Mutating a minibinder against a bacterial DUF1824 family protein

The target is a bacterial DUF1824 family protein: MSDENRKLTDHERRLVRWMLEHGESEAVDFLPQLDLAEVTAWRCYCGCASINFQIRGKPAAPPGVHPIADFVFGHEETLSGIFVFENDGILSGLEVYGLAGDAPKSLPEPEALRPF

The starting minibinder is: MKRRKRKLTFTLEEYKDGSFYLYATLEDENGSLEIVMDANGDVKEVIATEEMVPYAEILIAMMIPVLPRLLQQKAEQ

The predicted pose of the binder on its target:
């Protein structure tokens, strides 16, 4: 049995870093955890690009979803949302979701993100 | 580059009859918005000050993926 974590891709790391730097005021406090983050084997049923983190040296985050950085991207039929969340002080994941349609299967570039 | 200061929370409540409701609140300096969603994903209540009404659709959209995450976490306790 091995559900092995993987490294964040360069795209994932750049995107989450940007979001933490531009999110709620407390989001920057999670940047050190991003440097220790791995992506778990969890996958959403829909096949979307959402990911869960495990932080090296910390326990799994307890149950809960507390968004600390949230944005929208896309237009009209592709309008979508994205947020980084934590719980109990542990950086926990990145969620992408559809606003006008299905949840995206790939992650946006940071330059496409805007506040809502 | 500046973002609005605001507070967004999600709370899953279990009732005595075994039912679950997801409460989402969004507050900022201009007002507040609360949405209640049942375990099937049906919206039961939307309470919003006038300035917050435009945010209801996006908050509901955020609640959709949050609900199954929280229900799964609860079941695993």
């Amino acid at each position: 049995m091995s559900d092995e974590n993987r490294k964040l891709t360069d795209h994932e790391r750049r995107l989450v870093r940007w979001m933490l730097e531009h999110g709620e005021s407390e989001a920057v406090d999670f940047l050190p955890q991003l440097d220790l983050a791995e992506v778990t084997a969890w996958r959403c049923y829909c096949g979307c690009a959402s990911i869960n983190f495990q932080i090296r040296g910390k326990p799994a985050a307890p149950p809960g979803v507390h968004p600390i950085a949230d944005f929208v991207f896309g237009h009209e039929e592709t309008l979508s949302g994205i947020f980084v969340f934590e719980n109990d002080g542990i950086l926990s994941g990145l969620e992408v979701y559809g606003l006008a349609g299905d949840a995206p299967k790939s992650l946006p570039e940071p330059e496409a993100l805007r506040p809502f | 580059m500046k973002r609005r200061k605001r507070k967004l929370t999600f709370t899953l409540e279990e009732y005595k009859d075994g039912s679950f409701y997801l409460y989402a609140t969004l507050e900022d300096e201009n007002g507040s918005l609360e949405i209640v969603m049942d375990a099937n994903g049906d919206v039961k209540e939307v309470i919003a000050t006038e300035e917050m009404v435009p945010y209801a659709e996006i908050l509901i959209a955020m609640m959709i993926p949050v609900l199954p995450r929280l229900l799964q976490q609860k079941a695993e306790q």

All structures and outcomes here come from a model that predicts and scores the interface, and none has been checked by experiment.

The first mutant, R4K+L8F+F10Y+Q73R, ranks far lower than the starting binder, which remains the working design. On the binder's first strand, F8 and Y10 keep their contact with target P67 and add target D70 and V65, respectively. In the helix, R73 still rests on target P63 but loses the glutamine's hydrogen bond to the target G64 backbone, and binder I58 parts from target L99. These losses may outweigh the added packing, though no single mutation can be blamed.

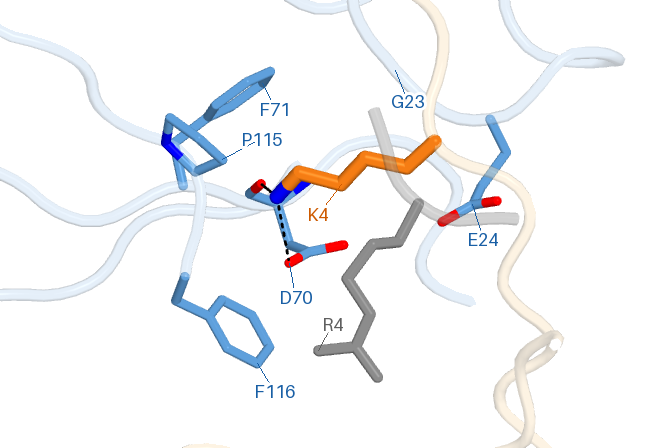
R4K near target E24, D70 and F116, with the old side chain in gray, the new one in orange and target residues in blue. Here and below, any dashes link polar atoms that lie close in one sampled model; the text goes by what most predictions agree on, which may be fewer bonds.

F10L+R69K is computed to be unfavorable. The binder's helical R69 lies against target W42, V65 and F85, hydrogen bonds to N52 and forms a salt bridge with E95. Lysine preserves both polar interactions but none of the packing, while L10 touches target P67 as the phenylalanine did. This suggests that position 69 needs more than a positive charge, although the strand mutation may also contribute.

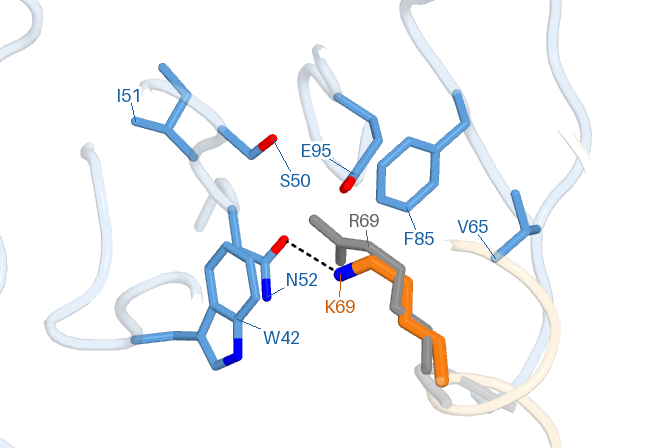
R69K among target W42, N52, V65, F85 and E95.

With R6Y+Y55V, predicted affinity decreases. Tyrosine at binder loop position 6 reaches target E24, but trades a salt bridge with target D70 for a hydrogen bond and leaves target F116. Binder Y55 also lay against F116, and the shorter valine finds no lasting partner. A new contact between binder M62 and F116 apparently does not compensate.

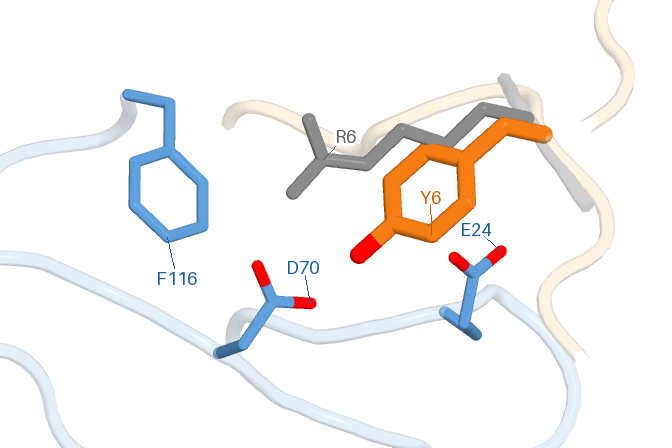
R6Y beside target E24, D70 and F116.

L8F+F20L is superior by the score and becomes the working design. Where leucine at position 8 reached only target P67, the larger ring also covers target D70 and F116. Binder R3 gains salt bridges to target E24 and D70, plus a hydrogen bond to the D70 backbone. Position 20, on the second strand, has no stable target contact before or after, so F8 is the likelier cause, though the pair does not separate them.

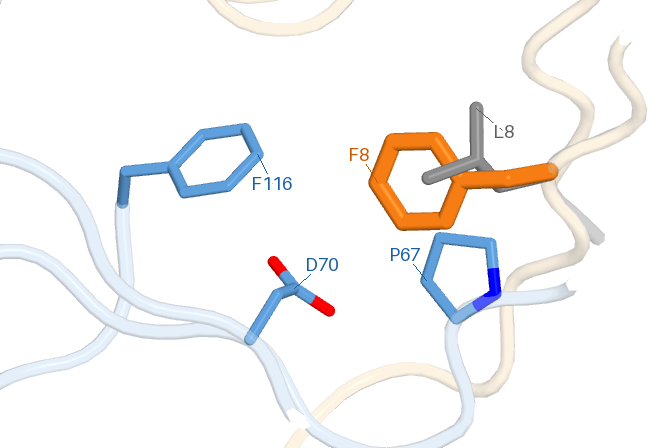
L8F with target P67, D70 and F116.

F10W+Q77I is predicted to be strongly deleterious. The tryptophan maintains the strand's packing against target V65 and P67 and adds a hydrogen bond to the V65 backbone. At the binder's tail, isoleucine gives up only a glancing touch on target P63. The contacts do not explain so large a drop.

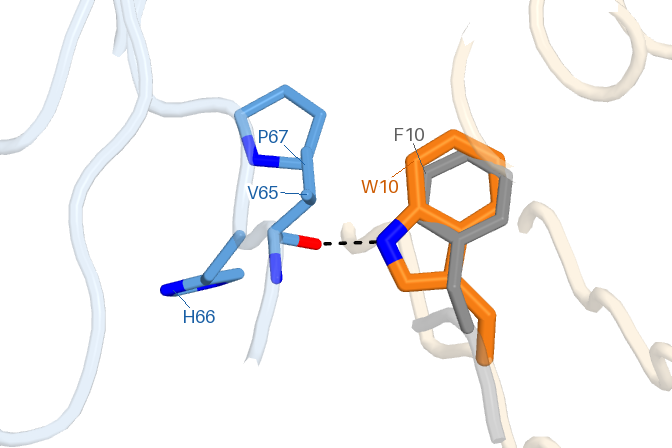
F10W alongside target V65, H66 and P67.

F8Y is predicted to be neutral, and F8 stays. Tyrosine retains the packing on target P67 and D70 and hydrogen bonds to D70, but no longer meets target F116. The gain and loss may cancel, leaving either aromatic ring suitable here.

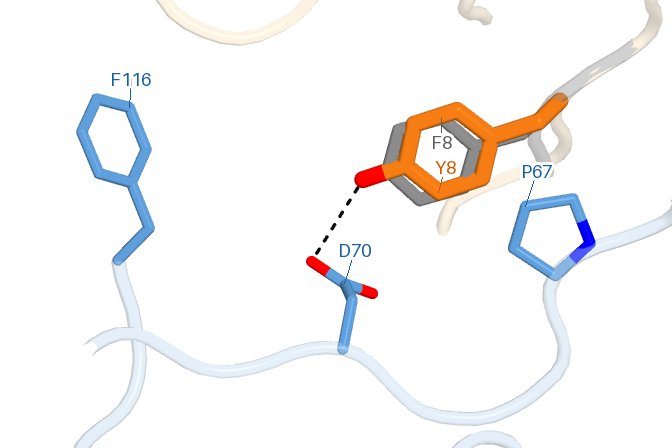
F8Y with target P67, D70 and F116.

K5R+R6K+F8H+R69E is far inferior by the score. The model cannot place this binder reliably, so there are no new contacts to read. The replaced K5, R6 and R69 formed salt bridges with target E26, D70 and E95, respectively. Putting a glutamate opposite E95 plausibly turns attraction into repulsion, but the other three mutations may share responsibility.

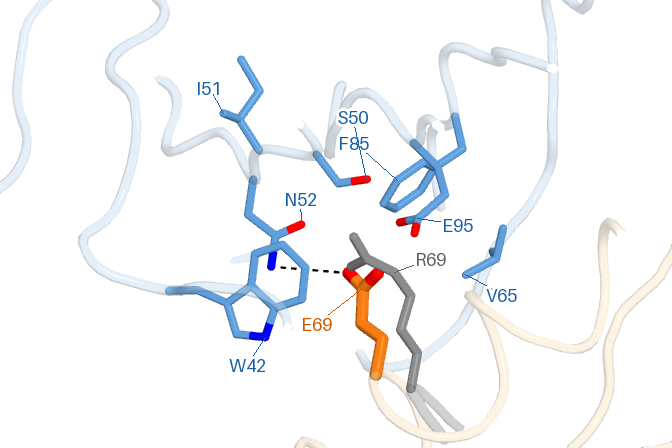
R69E with target W42, N52, F85 and E95.

F8L+T11R+A61Q+P65A ranks lower than the working design. Returning to leucine shrinks position 8's footprint to target P67, while the binder's opening loop loses the bonds from R3 to target D70 and from R6 to target E24. Binder R11 makes no persistent contact. In the helix, Q61 touches target L99 as well as Y97, and A65 keeps proline's contacts with target E95 and Y97. The losses point toward position 8 without isolating it.

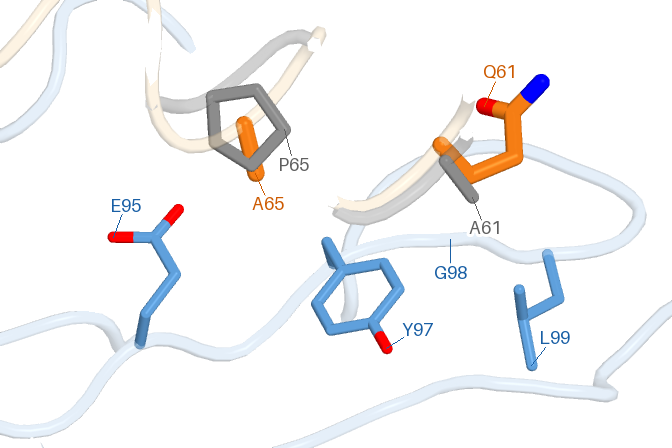
A61Q and P65A near target E95, Y97 and L99.

R69F on its own decreases predicted affinity. The ring sits against target V65 and F85, but the contact with target W42, the hydrogen bond to N52 and the salt bridge to E95 all disappear. This site mixes aromatic and polar groups, and a purely hydrophobic side chain seems to satisfy only part of it.

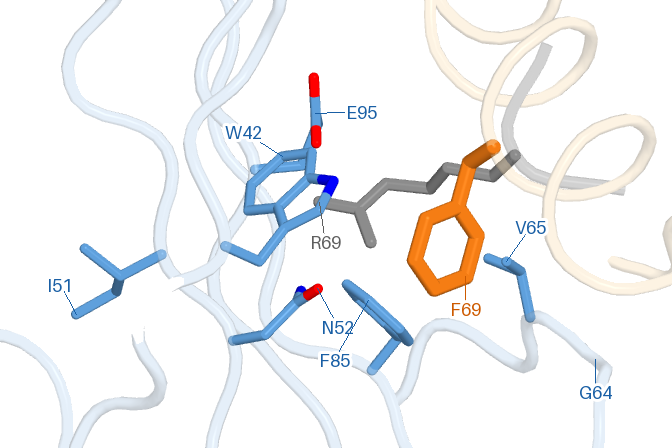
R69F among target W42, N52, V65, F85 and E95.

K5N+R6N+F8Y+R69Y is computed to be unfavorable. The asparagines remove the binder loop's salt bridges to target E26 and D70, although position 6 keeps its backbone hydrogen bond to target E24. Y69 behaves like phenylalanine, touching target V65 and F85 without bonding to N52 or E95. Since F8Y alone was neutral, the three lost basic side chains are the likelier explanation.

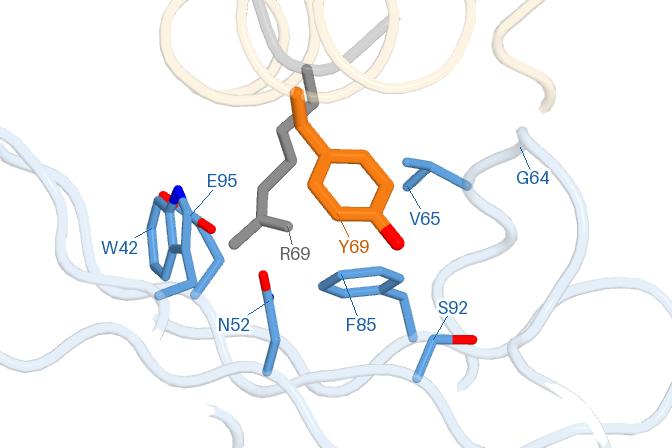
R69Y among target W42, N52, V65, F85 and E95.

I58L increases predicted affinity and is carried into the working design. Isoleucine at this helix position touched target L99 and F116, whereas leucine touches only F116. Meanwhile binder A61 picks up L99, and binder M1 meets target P115. Moving the side chain's branch away from the backbone generally suits a helix, and here it may let the neighbors settle more comfortably against the target.

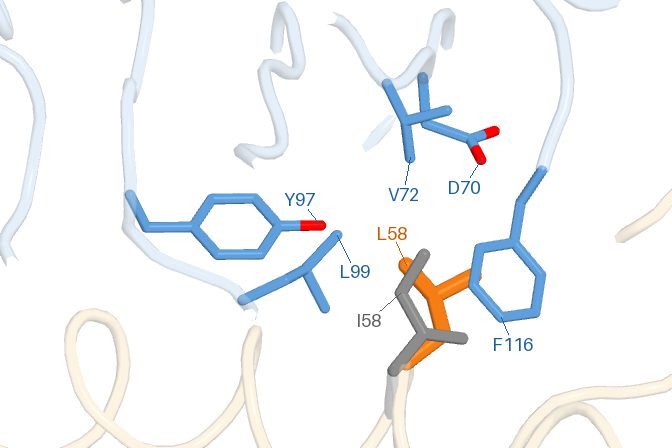
I58L near target V72, Y97, L99 and F116.

I64K ranks about level with the working design and is not kept. Neither side chain at this helix position engages the target steadily, which may be why a new charge is tolerated. A hydrogen bond appears between binder Q72 and target W42 without evident benefit.

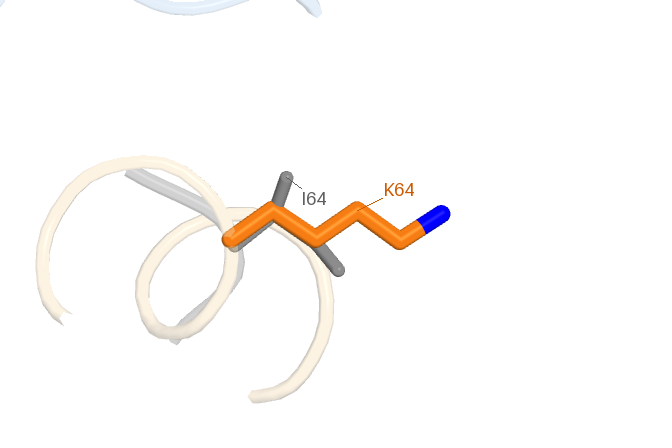
I64K, with no target residue close enough to be drawn.

A61G is computed to be neutral, so the working design is unchanged. Alanine's methyl group rested against target Y97 and L99, which glycine only brushes, and binder F10 loses its contact with target V65. The methyl's packing appears to contribute little.

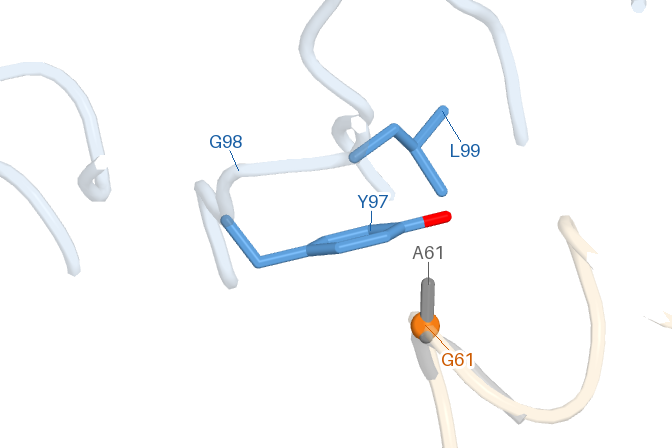
A61G beside target Y97, G98 and L99.

For F8G+E57W, predicted affinity decreases sharply, and the model finds no dependable binding arrangement. Glycine removes the ring that covered target P67 and D70 and may loosen the binder's strand. Tryptophan adds considerable bulk where the helical E57 met target F116. Either change, or both, could be responsible.

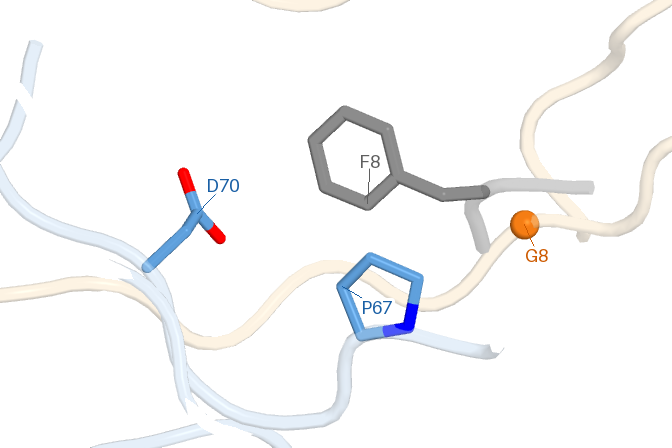
F8G laid onto the earlier design's pose, with target P67 and D70.

F10I+R69N ranks much lower. I10 stays on target V65 and forms a backbone hydrogen bond with it, but leaves target P67. The short N69 only grazes target W42 and E95, losing arginine's hydrogen bond and salt bridge. Elsewhere, binder R4 gains a salt bridge to target D70, while the helix loses links to target G64, P67 and L99. A weakened helix anchor would fit the other substitutions at 69, though I10 may add to the cost.

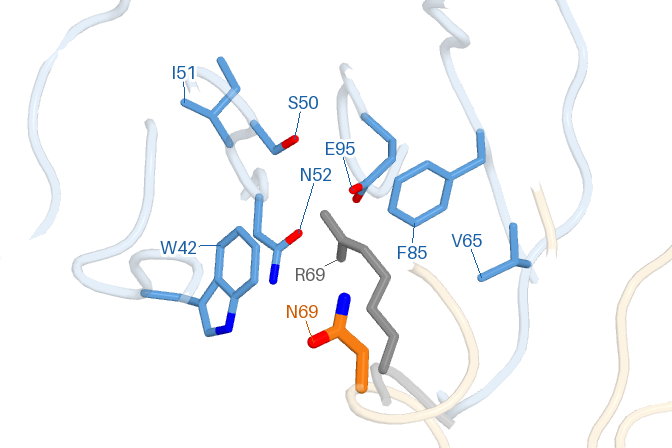
R69N among target W42, N52, F85 and E95.

D28T+E34T+A61G+Q73A is predicted to be beneficial, and all four mutations join the working design. Strand positions 28 and 34 have no regular target contact before or after. G61 only skims target Y97 and L99, and A73 stays on target P63 without the hydrogen bond to G64. The visible gain is at binder R4, which now lies against target E24 and E26 and forms a salt bridge with E26. Removing two negative charges may suit this acidic surface, but the mutated positions' own contacts do not explain the result.

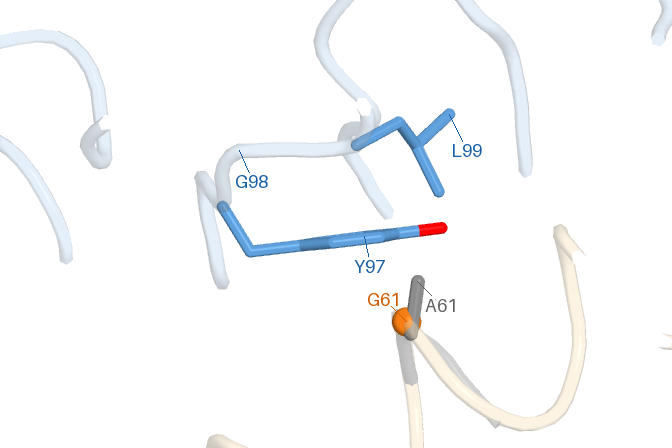
A61G near target Y97, G98 and L99.

The best design overall carries L8F+F20L+D28T+E34T+I58L+A61G+Q73A, ranks far higher than the start and has a confidently predicted interface. Its sequence is: MKRRKRKFTFTLEEYKDGSLYLYATLETENGSLTIVMDANGDVKEVIATEEMVPYAELLIGMMIPVLPRLLQAKAEQ

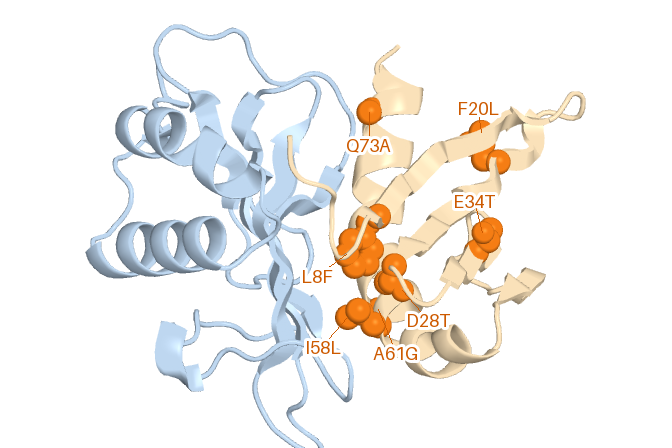
The whole final complex, with the target in pale blue, the binder in pale orange and side chains that differ from the start as orange spheres.

Against this target, the predictions favor arginine at binder position 69, where it combines packing on target W42 and F85 with polar bonds to N52 and E95. Every mutant replacing it ranks lower, although only R69F tests the position alone. On the first strand, they favor phenylalanine or tyrosine at 8, over target P67 and D70, and retaining F10 against target V65 and P67, though position 10 changes only in combination with others. In the opening loop, they favor basic side chains, with R4 and R6 pairing with target E26 and D70.

Along the helix, the favored surface is mostly hydrophobic: binder Y55 and L58 on target F116, M62 on target P67, F83 and Y97, P65 on target E95 and Y97, and V66 on target V65. Leucine is preferred to isoleucine at 58, while 61 tolerates glycine and 64 tolerates lysine. The predictions argue against shrinking position 8, stripping the loop of its positive charges, or giving up either the packing or the polar bonds of R69.